A nanobody against a cro/C1-type helix-turn-helix protein

The surface covered by the nanobody was a patch of helices and adjoining loops, part hydrophobic and part polar, on an HTH cro/C1-type domain-containing protein from Oscillospiraceae. All structures and outcomes described here were computed, and none was measured in an assay.

Target sequence: MKKEIRIPAYKRIWCKIRYYQQLNDITNETLAKYLNISVRTLSTYDKDAKNLTLGSIDGFLYNTGLSLEQLNTL

Starting nanobody: QVQLQESGGGLVQAGGSLRLSCAASGNISNINAMGWYRQAPGKERELVASILGRIDTNYADSVKGRFTISRDNAKNTVYLQMNSLKPEDTAVYYCAAGDWRSIRLRLGRASAAAYWGQGTQVTVSS

Predicted starting complex, target first:
Amino acid sequence: MKKEIRIPAYKRIWCKIRYYQQLNDITNETLAKYLNISVRTLSTYDKDAKNLTLGSIDGFLYNTGLSLEQLNTL
Amino acid sequence: QVQLQESGGGLVQAGGSLRLSCAASGNISNINAMGWYRQAPGKERELVASILGRIDTNYADSVKGRFTISRDNAKNTVYLQMNSLKPEDTAVYYCAAGDWRSIRLRLGRASAAAYWGQGTQVTVSS
């Protein structure tokens, strides 16, 4: 059987972003603002984050003050 | 080591203004949240204002609309602009910072702060 189980990088990053949100009681409206996306897009990314852009991630890091390495370590 | 140095405290008449500054030095990459607490005699230290990252601010209800926290990341400095001061604002004001490695990054309970300044006295006379 050639089934490989892996977690795509964009899913790992999205899970870390949601973890940050939950840990710090951040509203969906504020999170969407950090990412420069709509609130509706948050639900889309919960199902599949493949279209999460590096631009959105950069906005989140800028607004939260985290480095990418720090986010990935959370 | 992170060091926090407060300045700007003093004596002011009611209705006046003061601006507190807190400069961070040392291993500043360890800091994420910064904020201000105050402690009046016989009372517990309470959060006054905090900033998480660049734009996420939070204020005690008693200071909303009168106090403004801001951050200058180029100078690693956080400010507290205190307007319309009242005698009840009299306290020692402490700068505090959280460590990004903490379970919770947002300041709130004093136990969330990893680093503290020495405190600066603010006295508001009537």

Residues are numbered sequentially along each chain, without an antibody numbering scheme. In the starting model, the nanobody's CDR1 loop lay against target Thr64 and Gln70, and CDR2 stretched from target Asn24 past Lys33 and Tyr34 to Tyr62 and Asn63. CDR3 met target Tyr20, Leu23, Asn24 and Asp25, and also reached Gln70 and Thr73. Each step made replacements in the current lead, initially this starting design, and was compared with it.

Step 1. The binder received tyrosine in place of both Leu52 and Arg54, and glutamate in place of Arg106. Leu52 had rested against target Asn24, Arg54 had packed and hydrogen-bonded along target Tyr62 and Asn63, and Arg106 had hydrogen-bonded to target Asn24. The variant was predicted to lose much of its affinity and was dropped. No reliable model of the complex emerged, and the loss could not be assigned to any one replacement.

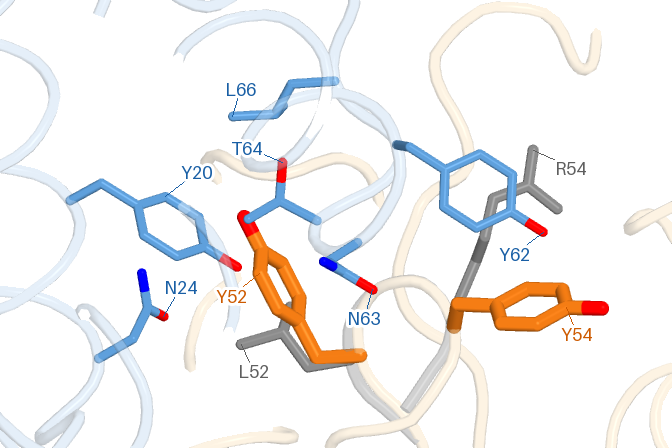
Tyrosines at binder positions 52 and 54, laid onto the earlier pose near target Asn24, Tyr62 and Asn63, with old side chains gray, new ones orange and target residues blue. Each close-up shows one of several predicted models, with close polar atoms joined by dashes; a bond that most other predictions lack is treated as absent in the text.

Step 2. Histidine went in place of binder Asp56, alanine in place of Ile103 and leucine in place of Ala114. Asp56 had hydrogen-bonded to target Tyr34, Ile103 had grazed target Leu23, and Ala114 had made no lasting contact. The replacements made predicted binding far weaker and were discarded. The variant could not be placed with confidence, so whether the polar bond or the hydrophobic side chain mattered more remained open.

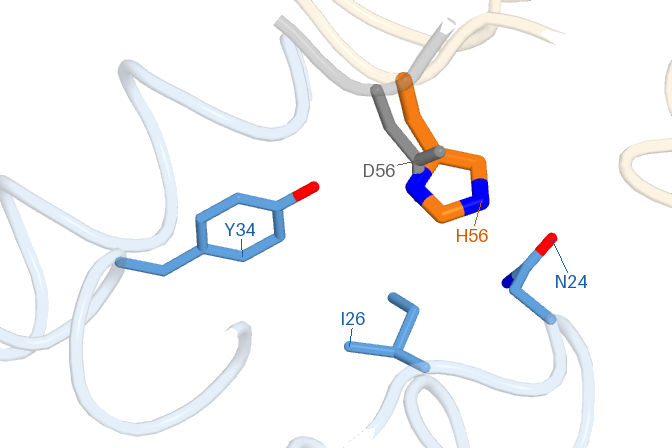
Histidine in place of binder Asp56, with target Asn24, Ile26 and Tyr34.

Step 3. Proline was put in place of binder Leu52, which lay against target Asn24, and phenylalanine in place of Leu105, which lay against target Tyr20 and bonded through its backbone to Asn24. The pair left the nanobody a weaker predicted binder, and the current lead stood. The binding geometry was uncertain. Proline may have distorted CDR2, or the larger ring may have crowded CDR3.

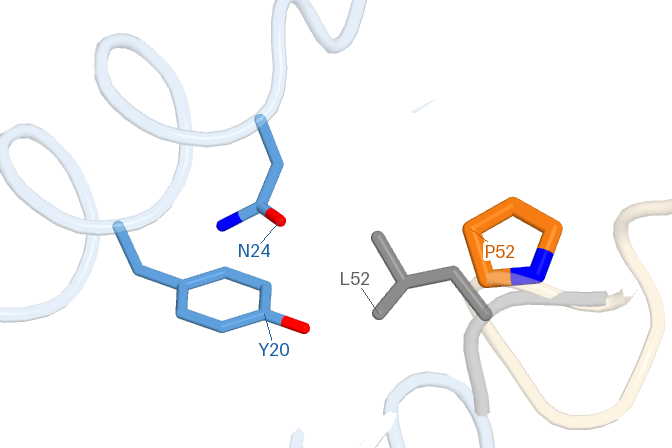
Proline in place of binder Leu52, with target Tyr20 and Asn24.

Step 4. Aspartate was tried alone in place of binder Arg106, whose main chain and side chain both hydrogen-bonded to target Asn24. The variant was predicted to lose affinity and was set aside. It had no dependable pose, but aspartate is short and its side chain cannot donate a hydrogen bond to a backbone carbonyl as arginine's can. Its negative charge might also have been unwelcome near target Asp25.

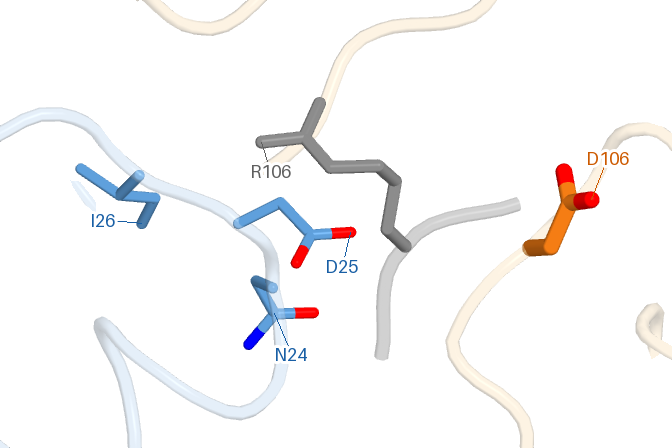
Aspartate in place of binder Arg106, laid onto the earlier pose beside target Asn24, Asp25 and Ile26.

Step 5. Arginine stood in place of binder Leu52, the neighbor of target Asn24, and histidine in place of Arg54, the partner of target Tyr62 and Asn63. This made predicted binding weaker, and neither replacement was kept. The model gave no trustworthy contacts. A charge may have fitted poorly where leucine had packed, or histidine may have lacked arginine's reach.

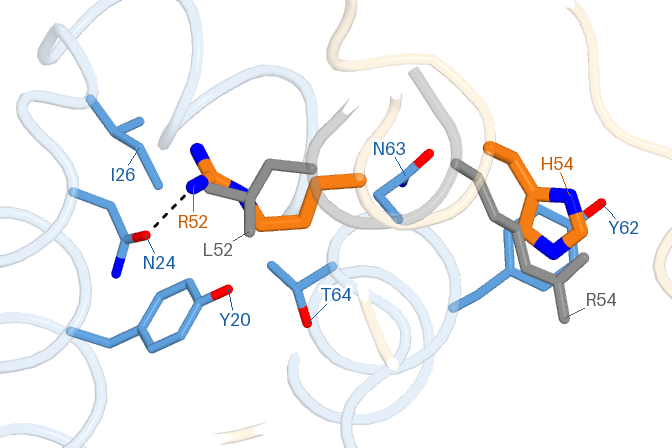
Arginine and histidine at binder positions 52 and 54, with target Asn24, Ile26, Tyr62 and Asn63.

Step 6. The binder took aspartate in place of Leu52 and tyrosine in place of Arg104. Leu52 had touched target Asn24, while Arg104 had formed a salt bridge with target Asp25 and a hydrogen bond to the backbone of Leu23. The result was a weaker predicted binder, which was not pursued. Its position on the target was unresolved. Tyrosine could not have kept the salt bridge, although the charge introduced at position 52 was an equally plausible cause.

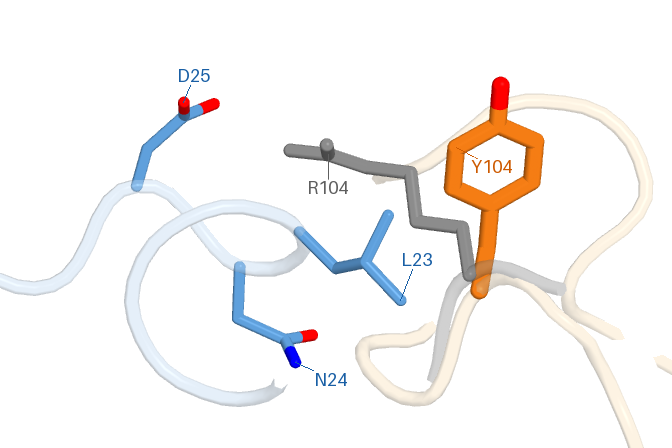
Tyrosine in place of binder Arg104, with target Leu23, Asn24 and Asp25.

Step 7. Valine went in place of binder Asp56, glutamine in place of Trp100 and histidine in place of Arg106. The old residues had, respectively, bonded to target Tyr34, lain across target Gln70 and Thr73, and bonded to target Asn24. The variant was predicted to lose a great deal of affinity and was dropped. No convincing complex was found. After step 4, the loss of Arg106 was a suspect, but the other replacements could not be judged separately.

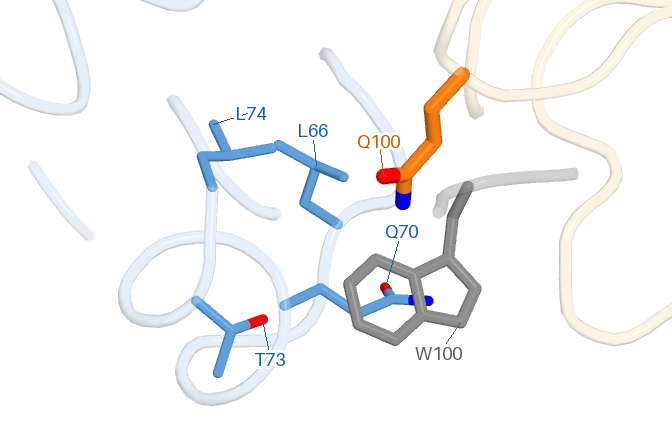
Glutamine in place of binder Trp100, with target Leu66, Gln70, Thr73 and Leu74.

Step 8. Lysine was put in place of binder Asn32, which hydrogen-bonded to the backbone of target Thr64, and tyrosine in place of Arg54, which ran along target Tyr62 and Asn63. The replacements made computed binding weaker, leaving the current lead unchanged. Without a credible pose, it could only be inferred that a long charged residue or a rigid ring fitted this stretch poorly.

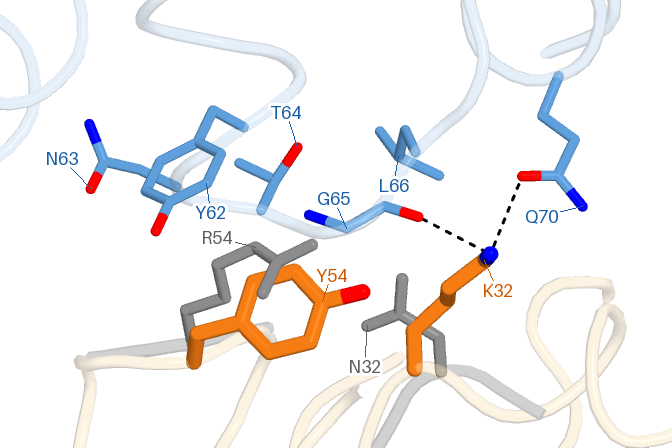
Lysine and tyrosine at binder positions 32 and 54, with target Tyr62, Asn63, Thr64 and Gly65.

Step 9. Valine was tried alone in place of binder Arg106, the hydrogen-bonding partner of target Asn24. It left the nanobody a weaker predicted binder and was not retained. The pose was again uncertain. Because a neutral residue also did poorly, repulsion could not be the whole explanation for step 4, and the loss of arginine's long, hydrogen-donating side chain was the likelier common cause.

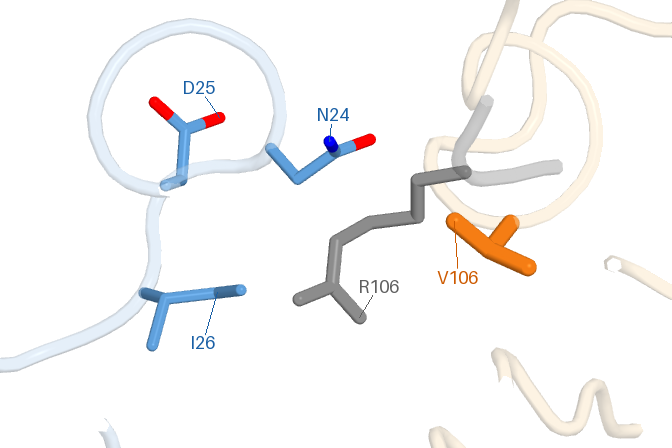
Valine in place of binder Arg106, laid onto the earlier pose beside target Asn24, Asp25 and Ile26.

Step 10. Histidine went in place of binder Ser29, whose backbone bonded to target Gln70, and glycine in place of Leu105, which met target Tyr20 and Asn24. The variant was predicted to keep about the same affinity and did not displace the current lead. His29 preserved the backbone bond, while Gly105 only brushed target Leu23 and Asn24. Binder Asn32, Asp56 and Arg104 lost their hydrogen bonds to target Thr64, Tyr34 and Leu23, respectively. New packing, of binder Leu52 against target Ile26 and binder Trp100 against target Leu66, may have compensated.

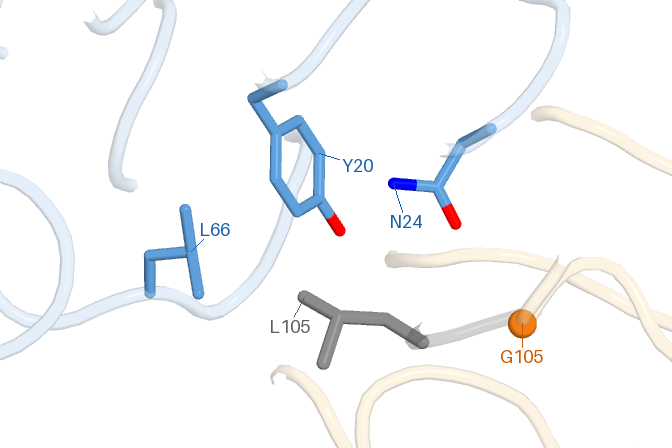
Glycine in place of binder Leu105, with target Tyr20, Asn24 and Leu66.

Step 11. The binder received lysine in place of Gly53, which lightly touched target Asn63, Thr64 and Gly65, and leucine in place of Asp56, which bonded to target Tyr34. The pair made predicted binding much weaker and was discarded. No reliable placement was obtained. There may have been no room for lysine where glycine had sat, and leucine could not accept a hydrogen bond from the tyrosine.

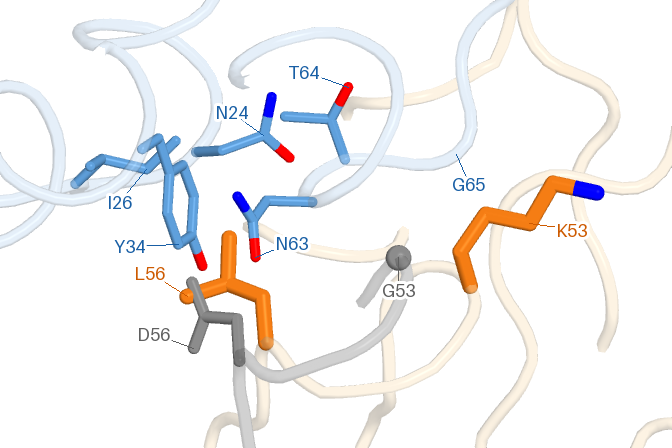
Lysine and leucine at binder positions 53 and 56, with target Tyr34, Asn63, Thr64 and Gly65.

Step 12. Aspartate was put in place of both Ile55 and Ala112 of the binder. Ile55 had packed against target Lys33, Tyr34 and Asn63, whereas Ala112 had no steady partner. The replacements left the nanobody a stronger predicted binder, and it became the current lead. Asp55 formed a salt bridge with target Lys33 and took over the hydrogen bond to Tyr34 from binder Asp56. Asp112 made no lasting contact. A carboxylate probably suited the lysine and the tyrosine hydroxyl better than a hydrocarbon had, although neither replacement was tested alone.

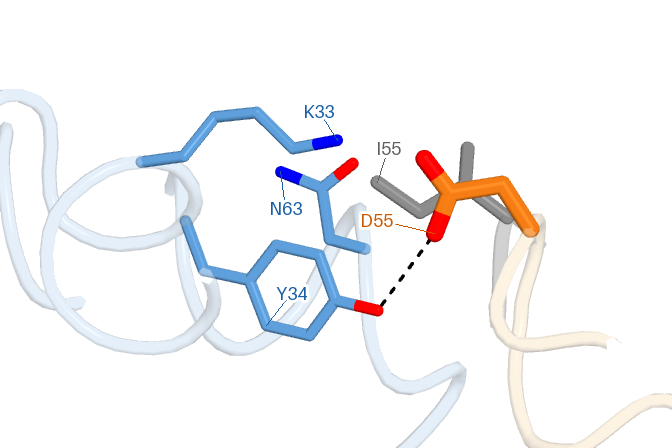
Aspartate in place of binder Ile55, with target Lys33, Tyr34 and Asn63.

Step 13. Leucine went in place of binder Asn32, arginine in place of Ser102 and valine in place of Leu105. Asn32 had bonded to the backbone of target Thr64, Ser102 had no steady contact, and Leu105 had bonded through its own backbone to target Asn24. The variant was predicted to gain affinity, and all three replacements were carried forward. Leu32 packed against target Tyr20, Gly65 and Leu66, Val105 kept the backbone bond, and Arg102 found no partner. Binder Leu52 shifted its contact from target Asn24 to Ile26. Covering a largely nonpolar patch with leucine was a plausible, though unisolated, source of the gain.

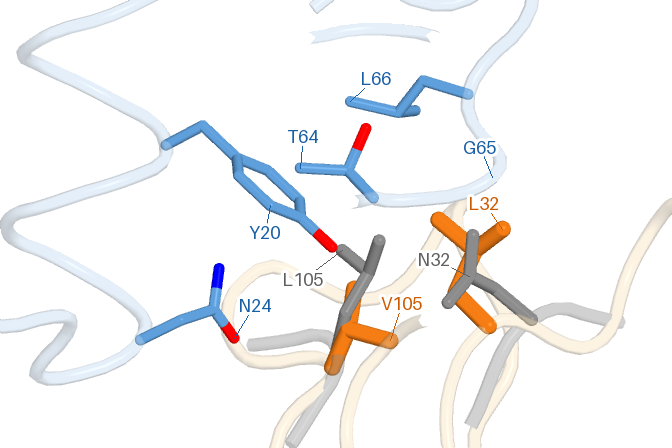
Leucine and valine at binder positions 32 and 105, with target Tyr20, Asn24, Gly65 and Leu66.

Step 14. Asparagine returned in place of binder Leu32, which packed against target Tyr20, Gly65 and Leu66, and isoleucine in place of Asp55, which paired with target Lys33 and Tyr34. The reversal made predicted binding far weaker and was not kept. The complex could no longer be modelled with confidence. Since the replacements at positions 102, 105 and 112 were still present, the earlier gains appeared to depend on Leu32, Asp55 or both.

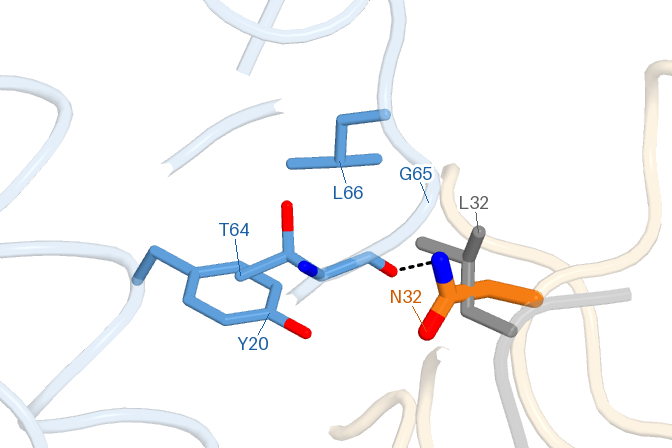
Asparagine in place of binder Leu32, with target Tyr20, Thr64, Gly65 and Leu66.

Step 15. Aspartate was tried alone in place of binder Trp100, which by then lay across target Gln70, Thr73 and Leu74. It left the nanobody a stronger predicted binder and gave a new current lead. Asp100 itself made no steady contact. However, binder Ile103 now packed against target Tyr19 and bonded through its backbone to Asn24, and binder Asn30 bonded to target Gln70. Binder Ser29 lost its bond to Gln70, and Leu32 drew away from target Tyr20. Removing the bulky ring may have let the loops settle more favorably, a benefit that other replacements could have masked in step 7.

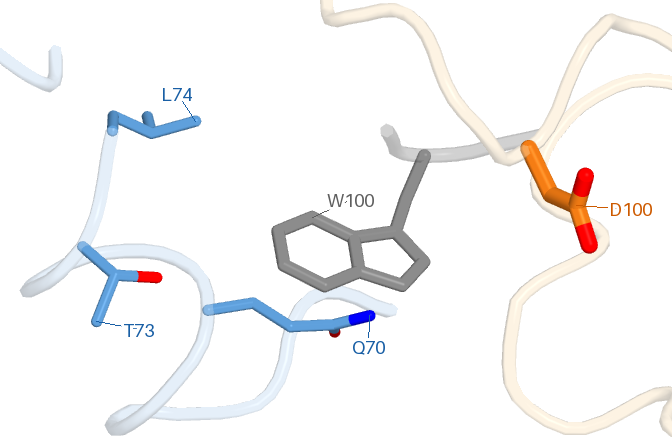
Aspartate in place of binder Trp100, with target Gln70, Thr73 and Leu74.

Step 16. The binder took asparagine in place of Gly98, serine in place of Arg101 and glycine in place of Arg109, all CDR3 residues without lasting target contacts. The variant was predicted to keep roughly the affinity of the current lead and was not adopted. The new residues also stayed clear of the target, which suggested that these arginines, unlike Arg106, contributed little.

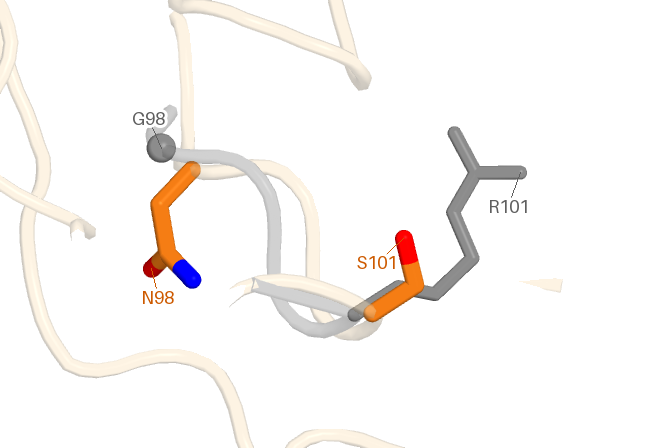
Asparagine and serine at binder positions 98 and 101, with no target residue close enough to be drawn.

Step 17. Isoleucine went in place of binder Arg54, serine in place of Val105 and aspartate in place of Arg106. Arg54 had held target Tyr62 and Asn63, Val105 had bonded through its backbone to target Asn24, and Arg106 had engaged target Asn24 and the backbone of Asp25. The replacements made predicted binding much weaker and were dropped. No dependable pose resulted. Aspartate at position 106 had been unfavorable alone in step 4, and the other changes may have added to the cost.

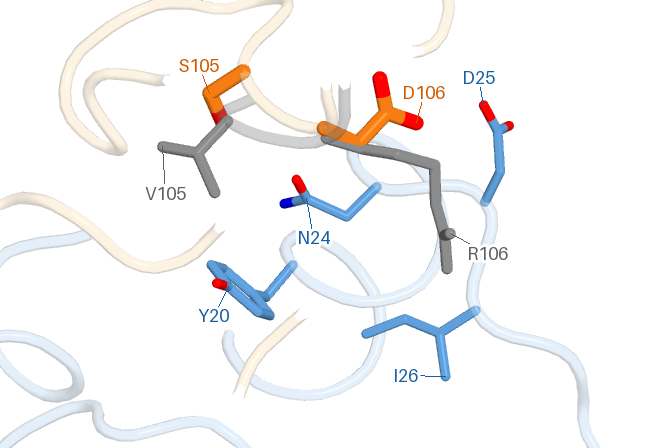
Serine and aspartate at binder positions 105 and 106, laid onto the earlier pose near target Tyr20, Asn24 and Asp25.

Step 18. Tyrosine was tried alone in place of binder Arg106, which packed against target Asn24 and hydrogen-bonded to both Asn24 and Asp25. It left the nanobody a far weaker predicted binder, and the current lead stood. The variant had no credible placement. Although tyrosine is large and can donate a hydrogen bond, it presumably could not imitate a flexible, positively charged arginine reaching along the target backbone.

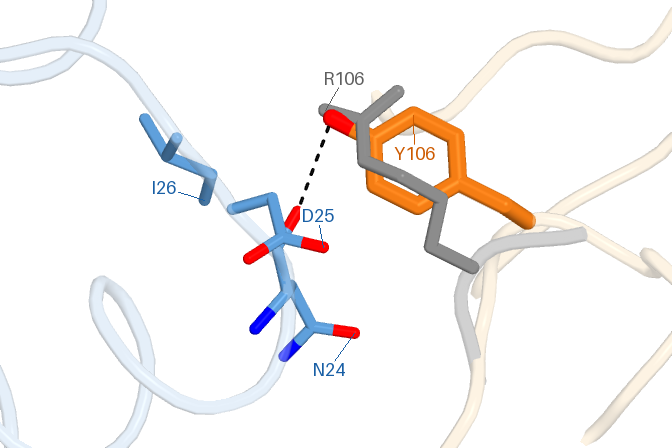
Tyrosine in place of binder Arg106, with target Asn24, Asp25 and Ile26.

The best design overall was that of step 15, which carried Leu32, Asp55, Asp100, Arg102, Val105 and Asp112. It was predicted to bind far better than the starting nanobody, and its interface was modelled with confidence.

Final nanobody: QVQLQESGGGLVQAGGSLRLSCAASGNISNILAMGWYRQAPGKERELVASILGRDDTNYADSVKGRFTISRDNAKNTVYLQMNSLKPEDTAVYYCAAGDDRRIRVRLGRASDAAYWGQGTQVTVSS

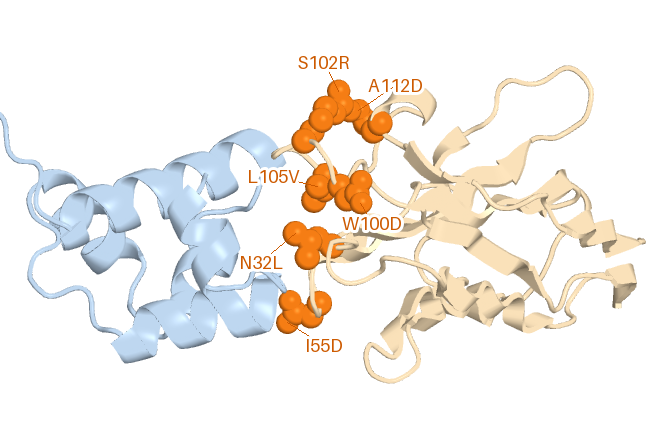
The final complex, with the target pale blue, the binder pale orange and the side chains that differ from the start as orange spheres.

The predictions favored a binder whose CDR3 residues 103 to 106 gathered around target Asn24, largely through main-chain hydrogen bonds. Arginine at binder position 106 had the clearest support, since aspartate, valine and tyrosine each lowered predicted affinity on their own. Binder Arg104 supplied a positive charge for target Asp25, and Ile103 a hydrophobic side chain for target Tyr19, Tyr20, Leu23 and Leu74. Position 105 appeared more tolerant, accommodating leucine, valine or glycine.

Elsewhere on the binder, the predictions favored leucine at 32 against target Gly65 and Leu66, aspartate at 55 facing target Lys33 and Tyr34, and Asn30 as a polar partner for target Gln70. They also favored keeping Leu52 against target Asn24 and Ile26, Arg54 along target Tyr62 and Asn63, and Gly53 and Asp56 beside them, although these were only ever replaced in combinations. What they disfavored most clearly was giving up Arg106, removing Leu32 and Asp55 together, or keeping tryptophan at position 100, where a small residue with no steady contact served better.